# Designing a minibinder against signal recognition particle 19 kDa protein

The target was signal recognition particle 19 kDa protein from Heterotrichida.

Target sequence: MEPPNTKTWTVIYPSYLDSKHLKSEGRKVPKSISVETPTLMEISEVLTFFKLHHCLENKAYPRDILERGRVKVKLFDDSKKPLNSEISNKTQLLRKLAEYIPRLKSRMQHEETKNEPKKKNKKKNKK

Starting binder: SEEEELSRAIDEMRLEQALVWLEAFGPEMYRRFSRELERAIRGGASRRAFRRLIRRVAREQRRRGQPESSPAMNLMLHMRVAINHRFAGQ

Here is the predicted structure of the unmutated complex.
């Protein structure tokens, strides 16, 4: 299996979605639909849900390389047709990411994010 | 159920991408780790075993002098997301 050629893939940064950034600082979606502190892992999970191939590109020497990269996403096949009919450009991609990241299990409203030994998500319930 | 089907589809996509990057790193890495990676991502390994696999792969990447190459980083991305997805809430 050959490594993918990512030269033409669409580049996105987590900051494009981040509610903690002003638009002048790089946010590319309205604040009302943005998400707080989106991570590369969360972006990757949603891209996989939409069956979009993607890869991480490194920034130099991060303490956790999954926090500091950018993502290249393949939106189009070789004939320039969208691989996912709902996502045909970067704007639609960013909107879908902003919509679905809050719906990930790790972000559901009733979480307890502690990793305590199994009570660790201790009580279940809350809501 | 629909949630289980989605979870399996996510696992298969993660495995497919991880195998691409494992092979791009090198054919010997692919031969050495591909079966363990398949088992781990498809739910056939405990969290401890999956963490051990991640550490073994990372060690081999360092031993070969390429821990920050594109294949090495992307393999780690897909392995780390896969273990987090599989053991979310544990």
């Amino acid at each position: 299996m050959e490594p993918p050629n990512t030269k033409t893939w669409t580049v996105i940064y987590p900051s494009y979605l981040d509610s903690k950034h002003l638009k002048s600082e790089g946010r590319k979606v309205p604040k009302s639909i943005s998400v707080e502190t989106p991570t590369l892992m969360e972006i990757s999970e949603v891209l996989t849900f939409f069956k979009l191939h993607h890869c991480l590109e490194n920034k130099a020497y991060p303490r956790d390389i999954l926090e500091r990269g950018r993502v290249k996403v393949k939106l189009f096949d070789d004939s320039k047709k969208p691989l996912n009919s709902e996502i045909s450009n970067k704007t639609q991609l960013l909107r879908k990411l902003a919509e679905y990241i809050p719906r990930l299990k790790s972000r559901m409203q009733h979480e307890e994010t502690k990793n305590e030994p199994k009570k660790k998500n201790k009580k279940k319930n809350k809501k | 159920s629909e949630e289980e089907e989605l979870s399996r589809a996510i696992d298969e996509m993660r495995l497919e991408q991880a195998l691409v990057w494992l092979e791009a790193f090198g054919p010997e890495m692919y031969r050495r780790f591909s079966r363990e990676l398949e088992r781990a991502i498809r739910g056939g390994a405990s969290r401890r075993a999956f963490r051990r696999l991640i550490r073994r792969v990372a060690r081999e990447q360092r031993r070969r002098g390429q821990p920050e190459s594109s294949p090495a980083m992307n393999l780690m991305l897909h392995m780390r997301v896969a273990i987090n997805h599989r053991f979310a809430g544990q």

Every structure and outcome here is a model's prediction about the interface, and none was measured in a lab.

## The target's helix and adjoining loop

The first mutant was N84R, in the binder's fourth helix, where the asparagine grazed the target's M41. Carrying it, the binder was predicted to be no different from the starting design. The arginine lay against the target's M41, formed a salt bridge with E45 and hydrogen-bonded to S106. Such exposed polar contacts may barely repay the cost of displacing water, and the change was dropped.

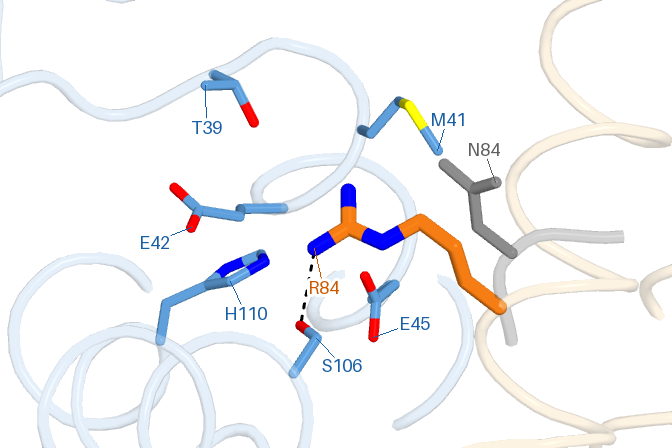
N84R near the target's M41, E45 and S106, with the old side chain gray, the new one orange and target residues blue. Only one of the repeated predictions is pictured each time, with dashes for its possible hydrogen bonds; some don't hold up in repeat predictions, and the text doesn't count them.

M13E and V20I came together in the first helix. The methionine had rested on the target's K51–H53 loop, and the valine on its M1 and P4. This pair probably bound far more loosely than the starting design. The model found no reliable placement for it, leaving no contacts to show which change mattered.

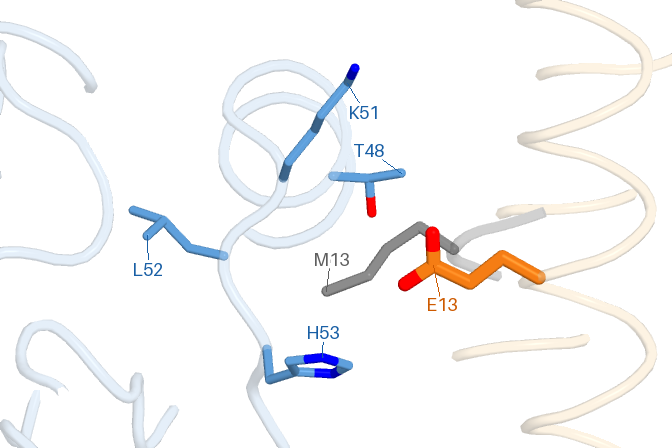
M13E beside the target's T48, K51, L52 and H53.

M13F altered the same methionine, alongside P67E in a binder loop with no lasting target contact. Predicted binding showed a large gain, making this the best design so far. The phenylalanine kept the loop contacts and reached the target's T48, which binder Q17 now hydrogen-bonded along with H54. E67 stayed off the target. A broad ring covering the junction of helix and loop is the likelier explanation, though neither change was tested alone.

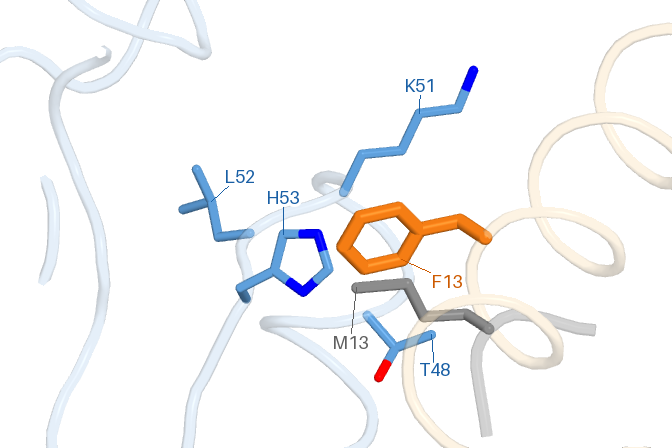
M13F against the target's T48, K51, L52 and H53.

Next came Q17I with L77R. The glutamine had touched the target's H53 and hydrogen-bonded to T48 and H54, while the leucine met its S44 and L56. Predicted affinity fell far below the best design so far, and no convincing complex emerged. Either removing hydrogen bonds or putting a charge into a packed site could have been responsible.

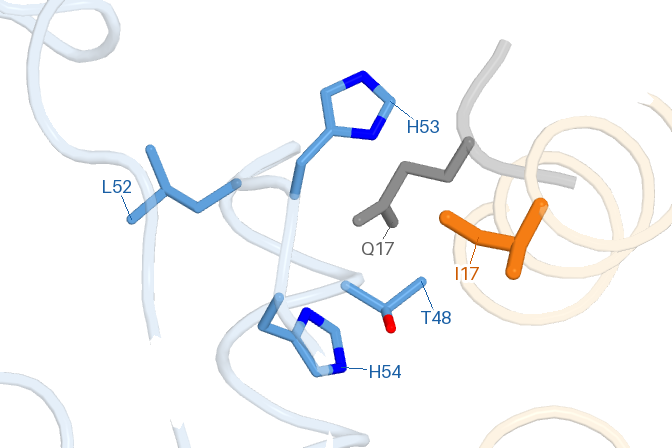
Q17I near the target's T48, L52, H53 and H54.

R14A shortened a first-helix arginine that lay against the target's T48. With it in place, predicted binding rose, and the change was kept. The alanine only brushed T48, and binder Q17 lost its hydrogen bonds to the T48 and H54 side chains. However, binder I10 now reached T48, and V81 reached both S44 and T48. Removing the bulky arginine probably let these neighbors settle onto the target's helix.

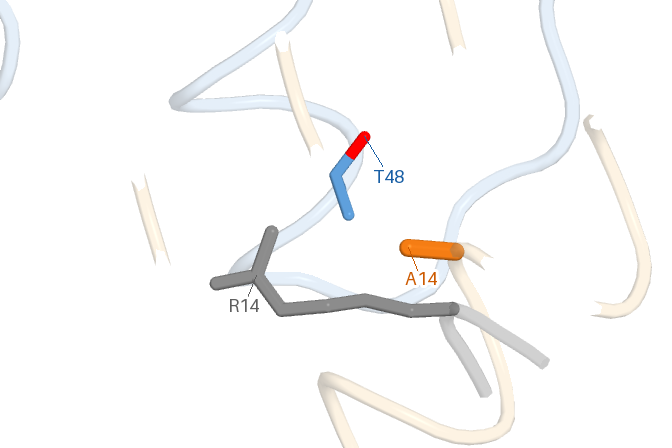
R14A beside the target's T48.

## Along the binder's first helix

F25L replaced a residue with no persistent target contact. Carrying it, the binder was probably no stronger or weaker than the best design so far. The leucine also stayed clear of the target, which presumably explains the indifference, and F25 was retained.

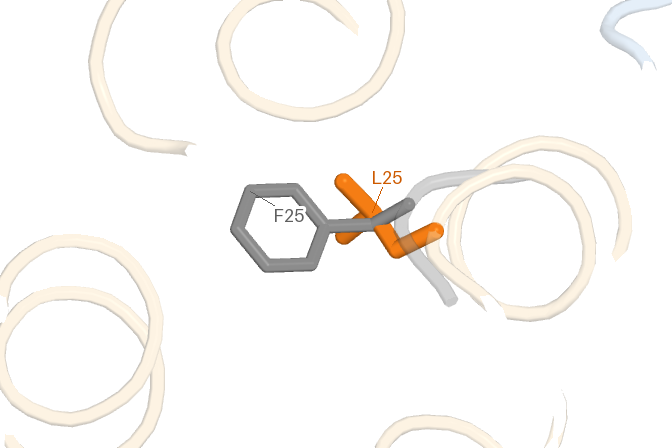
F25L, with no target residue close enough to be drawn.

F13L exchanged the ring that covered the target's T48, K51, L52 and H53. This mutant was probably far looser than the best design so far. The leucine missed L52, and binder I10 lost T48, although W21 picked up the target's P3. A branched side chain may fit this surface less well than a flat ring, but these small differences hardly explain so large a drop.

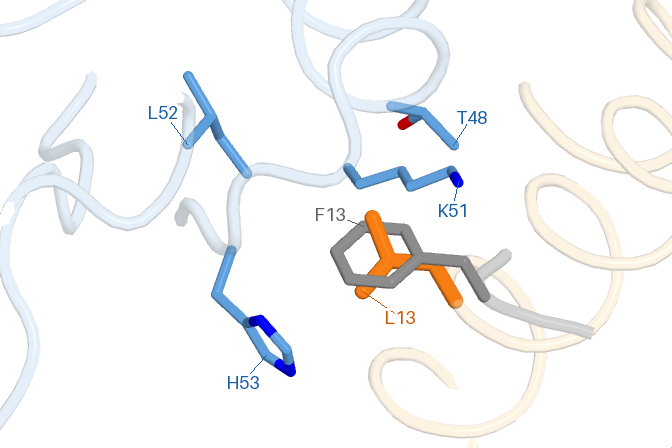
F13L against the target's T48, K51, L52 and H53.

I10F, V20I, E23R and R80S arrived together. On the target, the isoleucine had touched T48 and F49, the valine P4, and the arginine M41; the glutamate had met M1 and hydrogen-bonded to its backbone. The predicted result was a gain, and all four were carried forward.

F10 added the target's E45 to the old contacts. I20, R23 and S80 kept their partners, though R23 lacked the hydrogen bond. Binder E16 and Q17 gained hydrogen bonds to the target's H53 and H54, respectively. Wider coverage of the helix by F10 plausibly helped, but the credit belongs to the group.

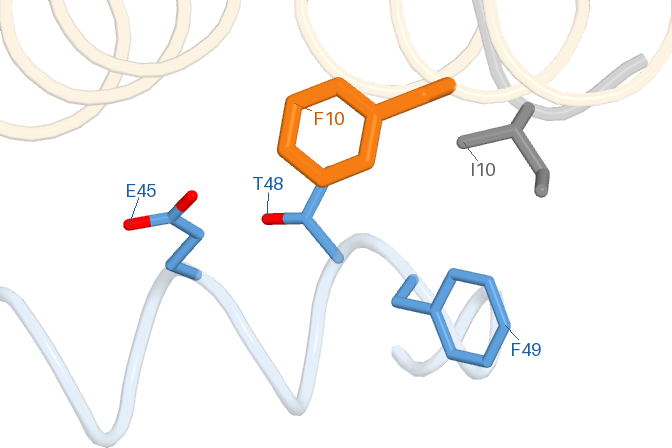
I10F against the target's E45, T48 and F49.

## The target's strand and N-terminus

Q17L and N74I replaced two binder amides that hydrogen-bonded to the backbone of the target's strand, at H54 and L56 respectively. Modelled affinity fell steeply from the best design so far. The new side chains still touched the target's H53 and C55, but the hydrogen bonds were gone and the binder shifted. An exposed strand backbone needs polar partners, so these amides probably helped hold the binder in register.

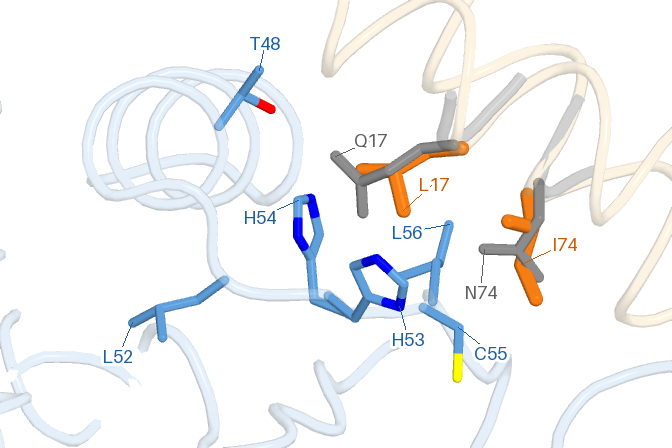
Q17L and N74I along the target's H53, H54, C55 and L56.

W21M replaced the tryptophan spanning the target's P3, P4 and C55. With methionine in place, predicted binding dropped sharply and the model could not dock the binder with confidence. This lone change suggests that the broad, rigid indole, well suited to lying against prolines, was an anchor that a flexible chain could not replace.

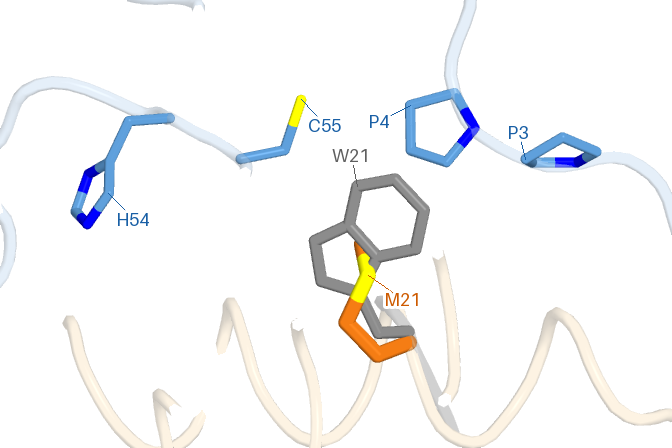
W21M laid onto the earlier design's pose, near the target's P3, P4, H54 and C55.

F13E was paired with P27Y. The phenylalanine had covered the target's T48 and K51–H53 loop, while the proline, in the binder's second helix, skimmed its M1. Carrying both, the binder was predicted to match the best design so far, and neither was kept.

E13 touched only the target's T48 and K51, Y27 made no lasting contact, and binder Q17 gained a hydrogen bond to the target's L52 backbone. The contacts do not explain why glutamate was tolerated here when F13L and the earlier M13E pair fared so poorly. Position 13 seems to depend on its context.

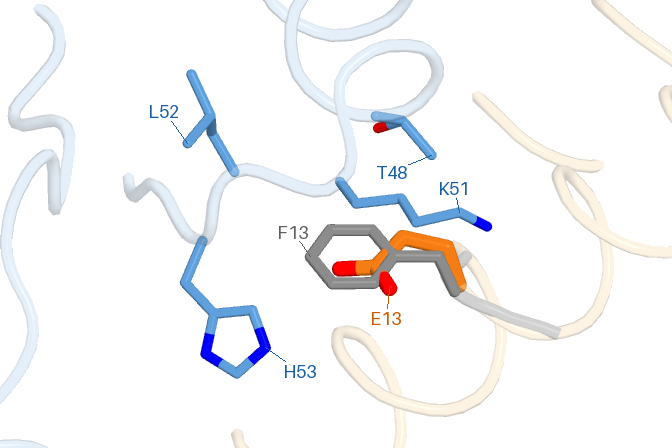
F13E beside the target's T48, K51, L52 and H53.

I20L swapped the isoleucine resting on the target's P4 for its isomer. The mutant was probably indistinguishable from the best design so far. Leucine made the same contact, suggesting that the exact branching mattered little, and I20 stayed.

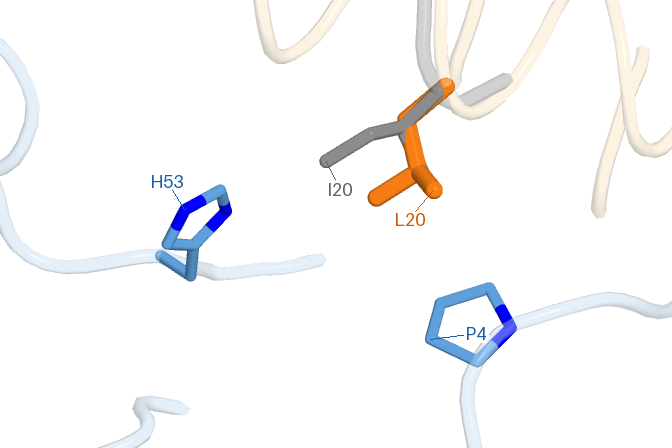
I20L near the target's P4 and H53.

## Across both contact helices

F10I, I20R, M76L and A88P were combined. The phenylalanine had covered the target's E45, T48 and F49, the isoleucine its P4 and the alanine its K105; the methionine had no regular partner. Predicted binding showed a loss relative to the best design so far.

I10 retained only the target's F49, R20 added M1, P88 kept K105, and L76 stayed clear. Binder E16 let go of the target's H53, and Q17 traded its bond to the H54 backbone for one to H53. Thinner helix coverage and a loosened strand may both have contributed.

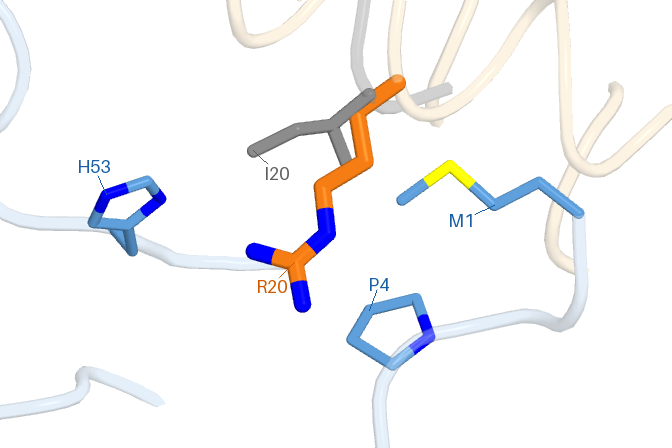
I20R near the target's M1, P4 and H53.

F10I next appeared with W21S, L77A and V81I. On the target, the phenylalanine had met E45, T48 and F49, the tryptophan P3, P4 and C55, the leucine S44, and the valine M41, S44 and E45. Computed affinity fell far below the best design so far. S21 lost touch with the target, I10 held only F49, A77 met L56 instead of S44, and I81 added T48. Given W21M, losing the tryptophan may have been enough, though the other changes could have contributed.

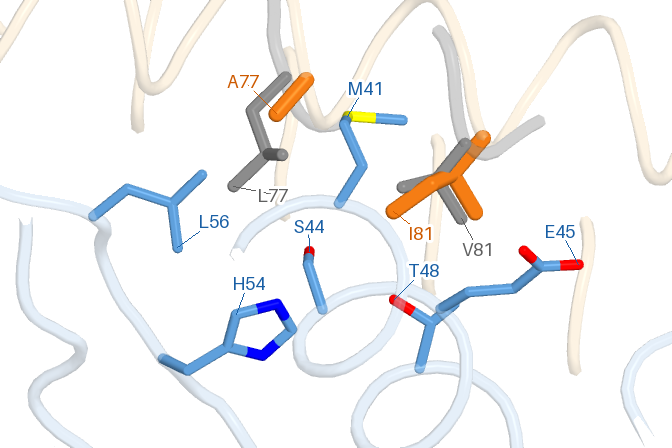
V81I and L77A near the target's M41, S44, E45, T48 and L56.

A14R and E16F replaced the alanine that brushed the target's T48 and the glutamate hydrogen-bonded to its H53. With both in place, predicted binding fell heavily. R14 pressed against T48, and F16 touched H53 without the hydrogen bond. Binder F10 lost the target's E45, while Q17 and H78 each lost a hydrogen bond to H54. Renewed crowding at position 14 would fit the earlier R14A result, but E16F may share the blame.

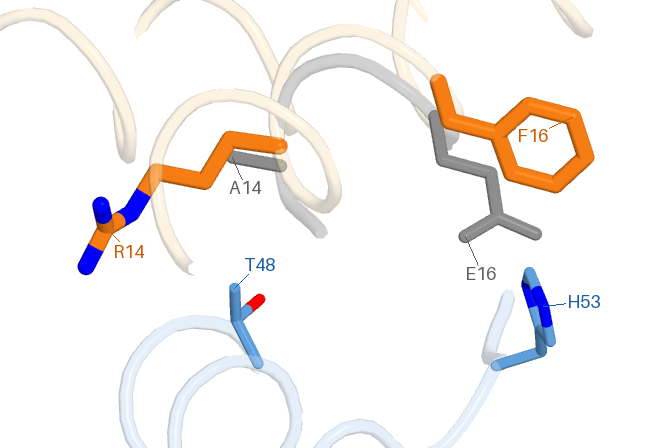
A14R and E16F beside the target's T48 and H53.

Another mutant combined A9E, F10I, L77F and H78Q. The alanine had grazed the target's K51, the phenylalanine covered E45, T48 and F49, the leucine touched S44, and the histidine hydrogen-bonded to the H54 backbone. Carrying these, the binder was probably far weaker than the best design so far.

E9 formed a salt bridge with the target's K51, and F77 spread across L40, M41, S44, L56 and L66. Yet Q78 lost the backbone bond, I10 kept only T48, and binder V81 lost the target's S44 and E45. The larger ring may have propped the fourth helix away, though no change was isolated.

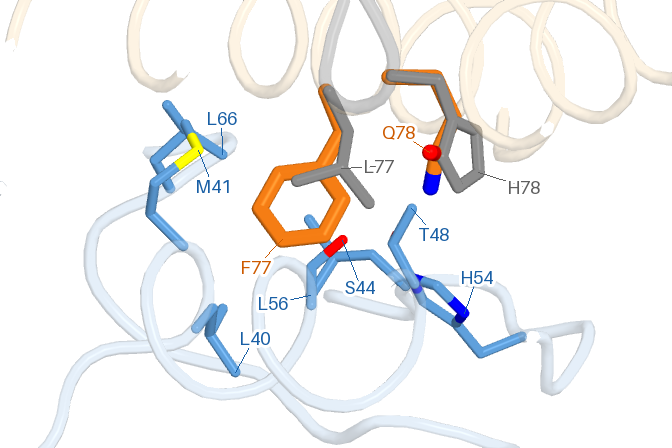
L77F and H78Q among the target's L40, M41, S44, H54, L56 and L66.

F10K, E16N, A24R and V81I followed. The phenylalanine and valine had lain along the target's helix between M41 and F49, the glutamate had bonded to its H53, and the alanine had touched its P3. This mutant was probably far looser than the best design so far, with no dependable binding position. Long, charged side chains may have suited the packed sites at 10 and 24 poorly, but no contacts were available to check this.

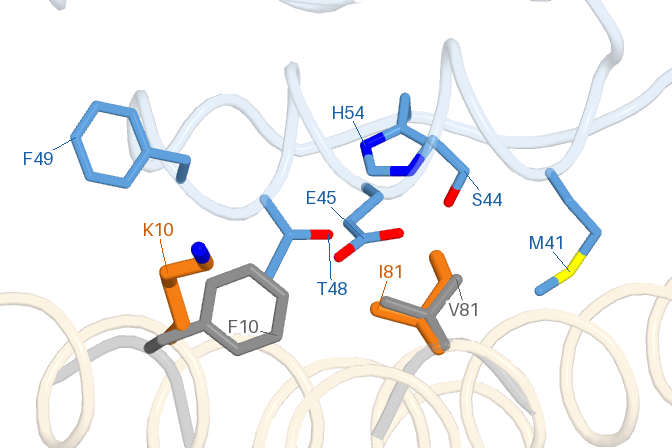
V81I and F10K laid onto the earlier design's pose, near the target's M41, S44, E45, T48 and F49.

W21Y and N74D altered the tryptophan over the target's P3, P4 and C55 and the asparagine bonded to its L56 backbone. Predicted binding showed a large loss, and the model settled on no clear complex. Tyrosine offers a smaller ring system, and aspartate cannot donate a hydrogen bond as an amide does, so either could have been responsible.

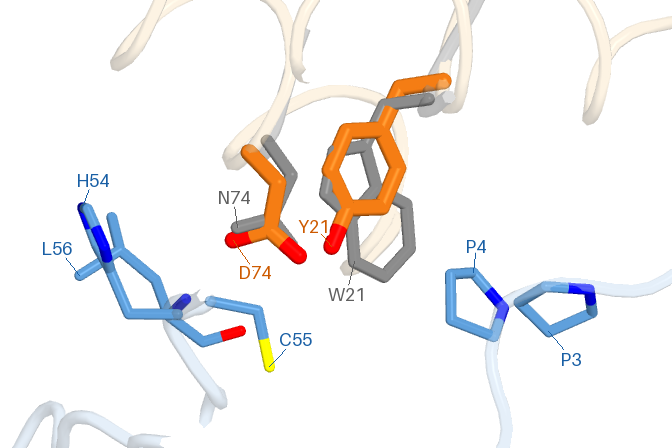
W21Y and N74D laid onto the earlier design's pose, near the target's P3, P4, C55 and L56.

## The interface as a whole

The best design overall carried I10F, M13F, R14A, V20I, E23R, P67E and R80S. It was predicted to bind far better than the starting design, with a confidently modelled interface.

Final binder: SEEEELSRAFDEFALEQALIWLRAFGPEMYRRFSRELERAIRGGASRRAFRRLIRRVAREQRRRGQEESSPAMNLMLHMSVAINHRFAGQ

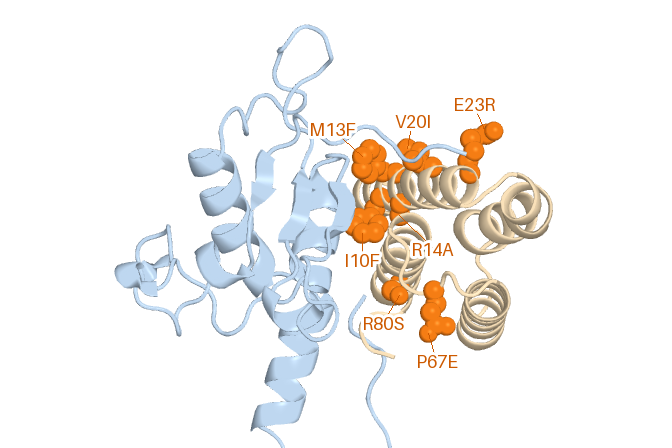
The final complex, with the target pale blue, the binder pale orange and side chains that differ from the start as orange spheres.

The predictions favored a binder whose first and fourth helices combined broad rings with well-placed hydrogen bonds. Tryptophan at binder position 21 suited the target's P3, P4 and C55, and every mutant lacking it fared far worse. Phenylalanines at 10 and 13 covered the target's helix and adjoining loop, although F10 was only changed in groups and one background tolerated glutamate at 13. Position 14 did better with a small side chain, and 20 accepted isoleucine or leucine.

Along the target's H53 and its H54–L56 strand, the predictions favored keeping binder E16, Q17, N74 and H78 as hydrogen-bond partners, with the modest hydrophobic side chains of L77 and V81 against the target's helix. That evidence came from combined changes. The things to avoid were shrinking W21, putting leucine at 13, crowding the target's T48 with arginine at 14, and replacing the strand's polar partners with hydrocarbon. Extra salt bridges at the rim brought no evident predicted gain.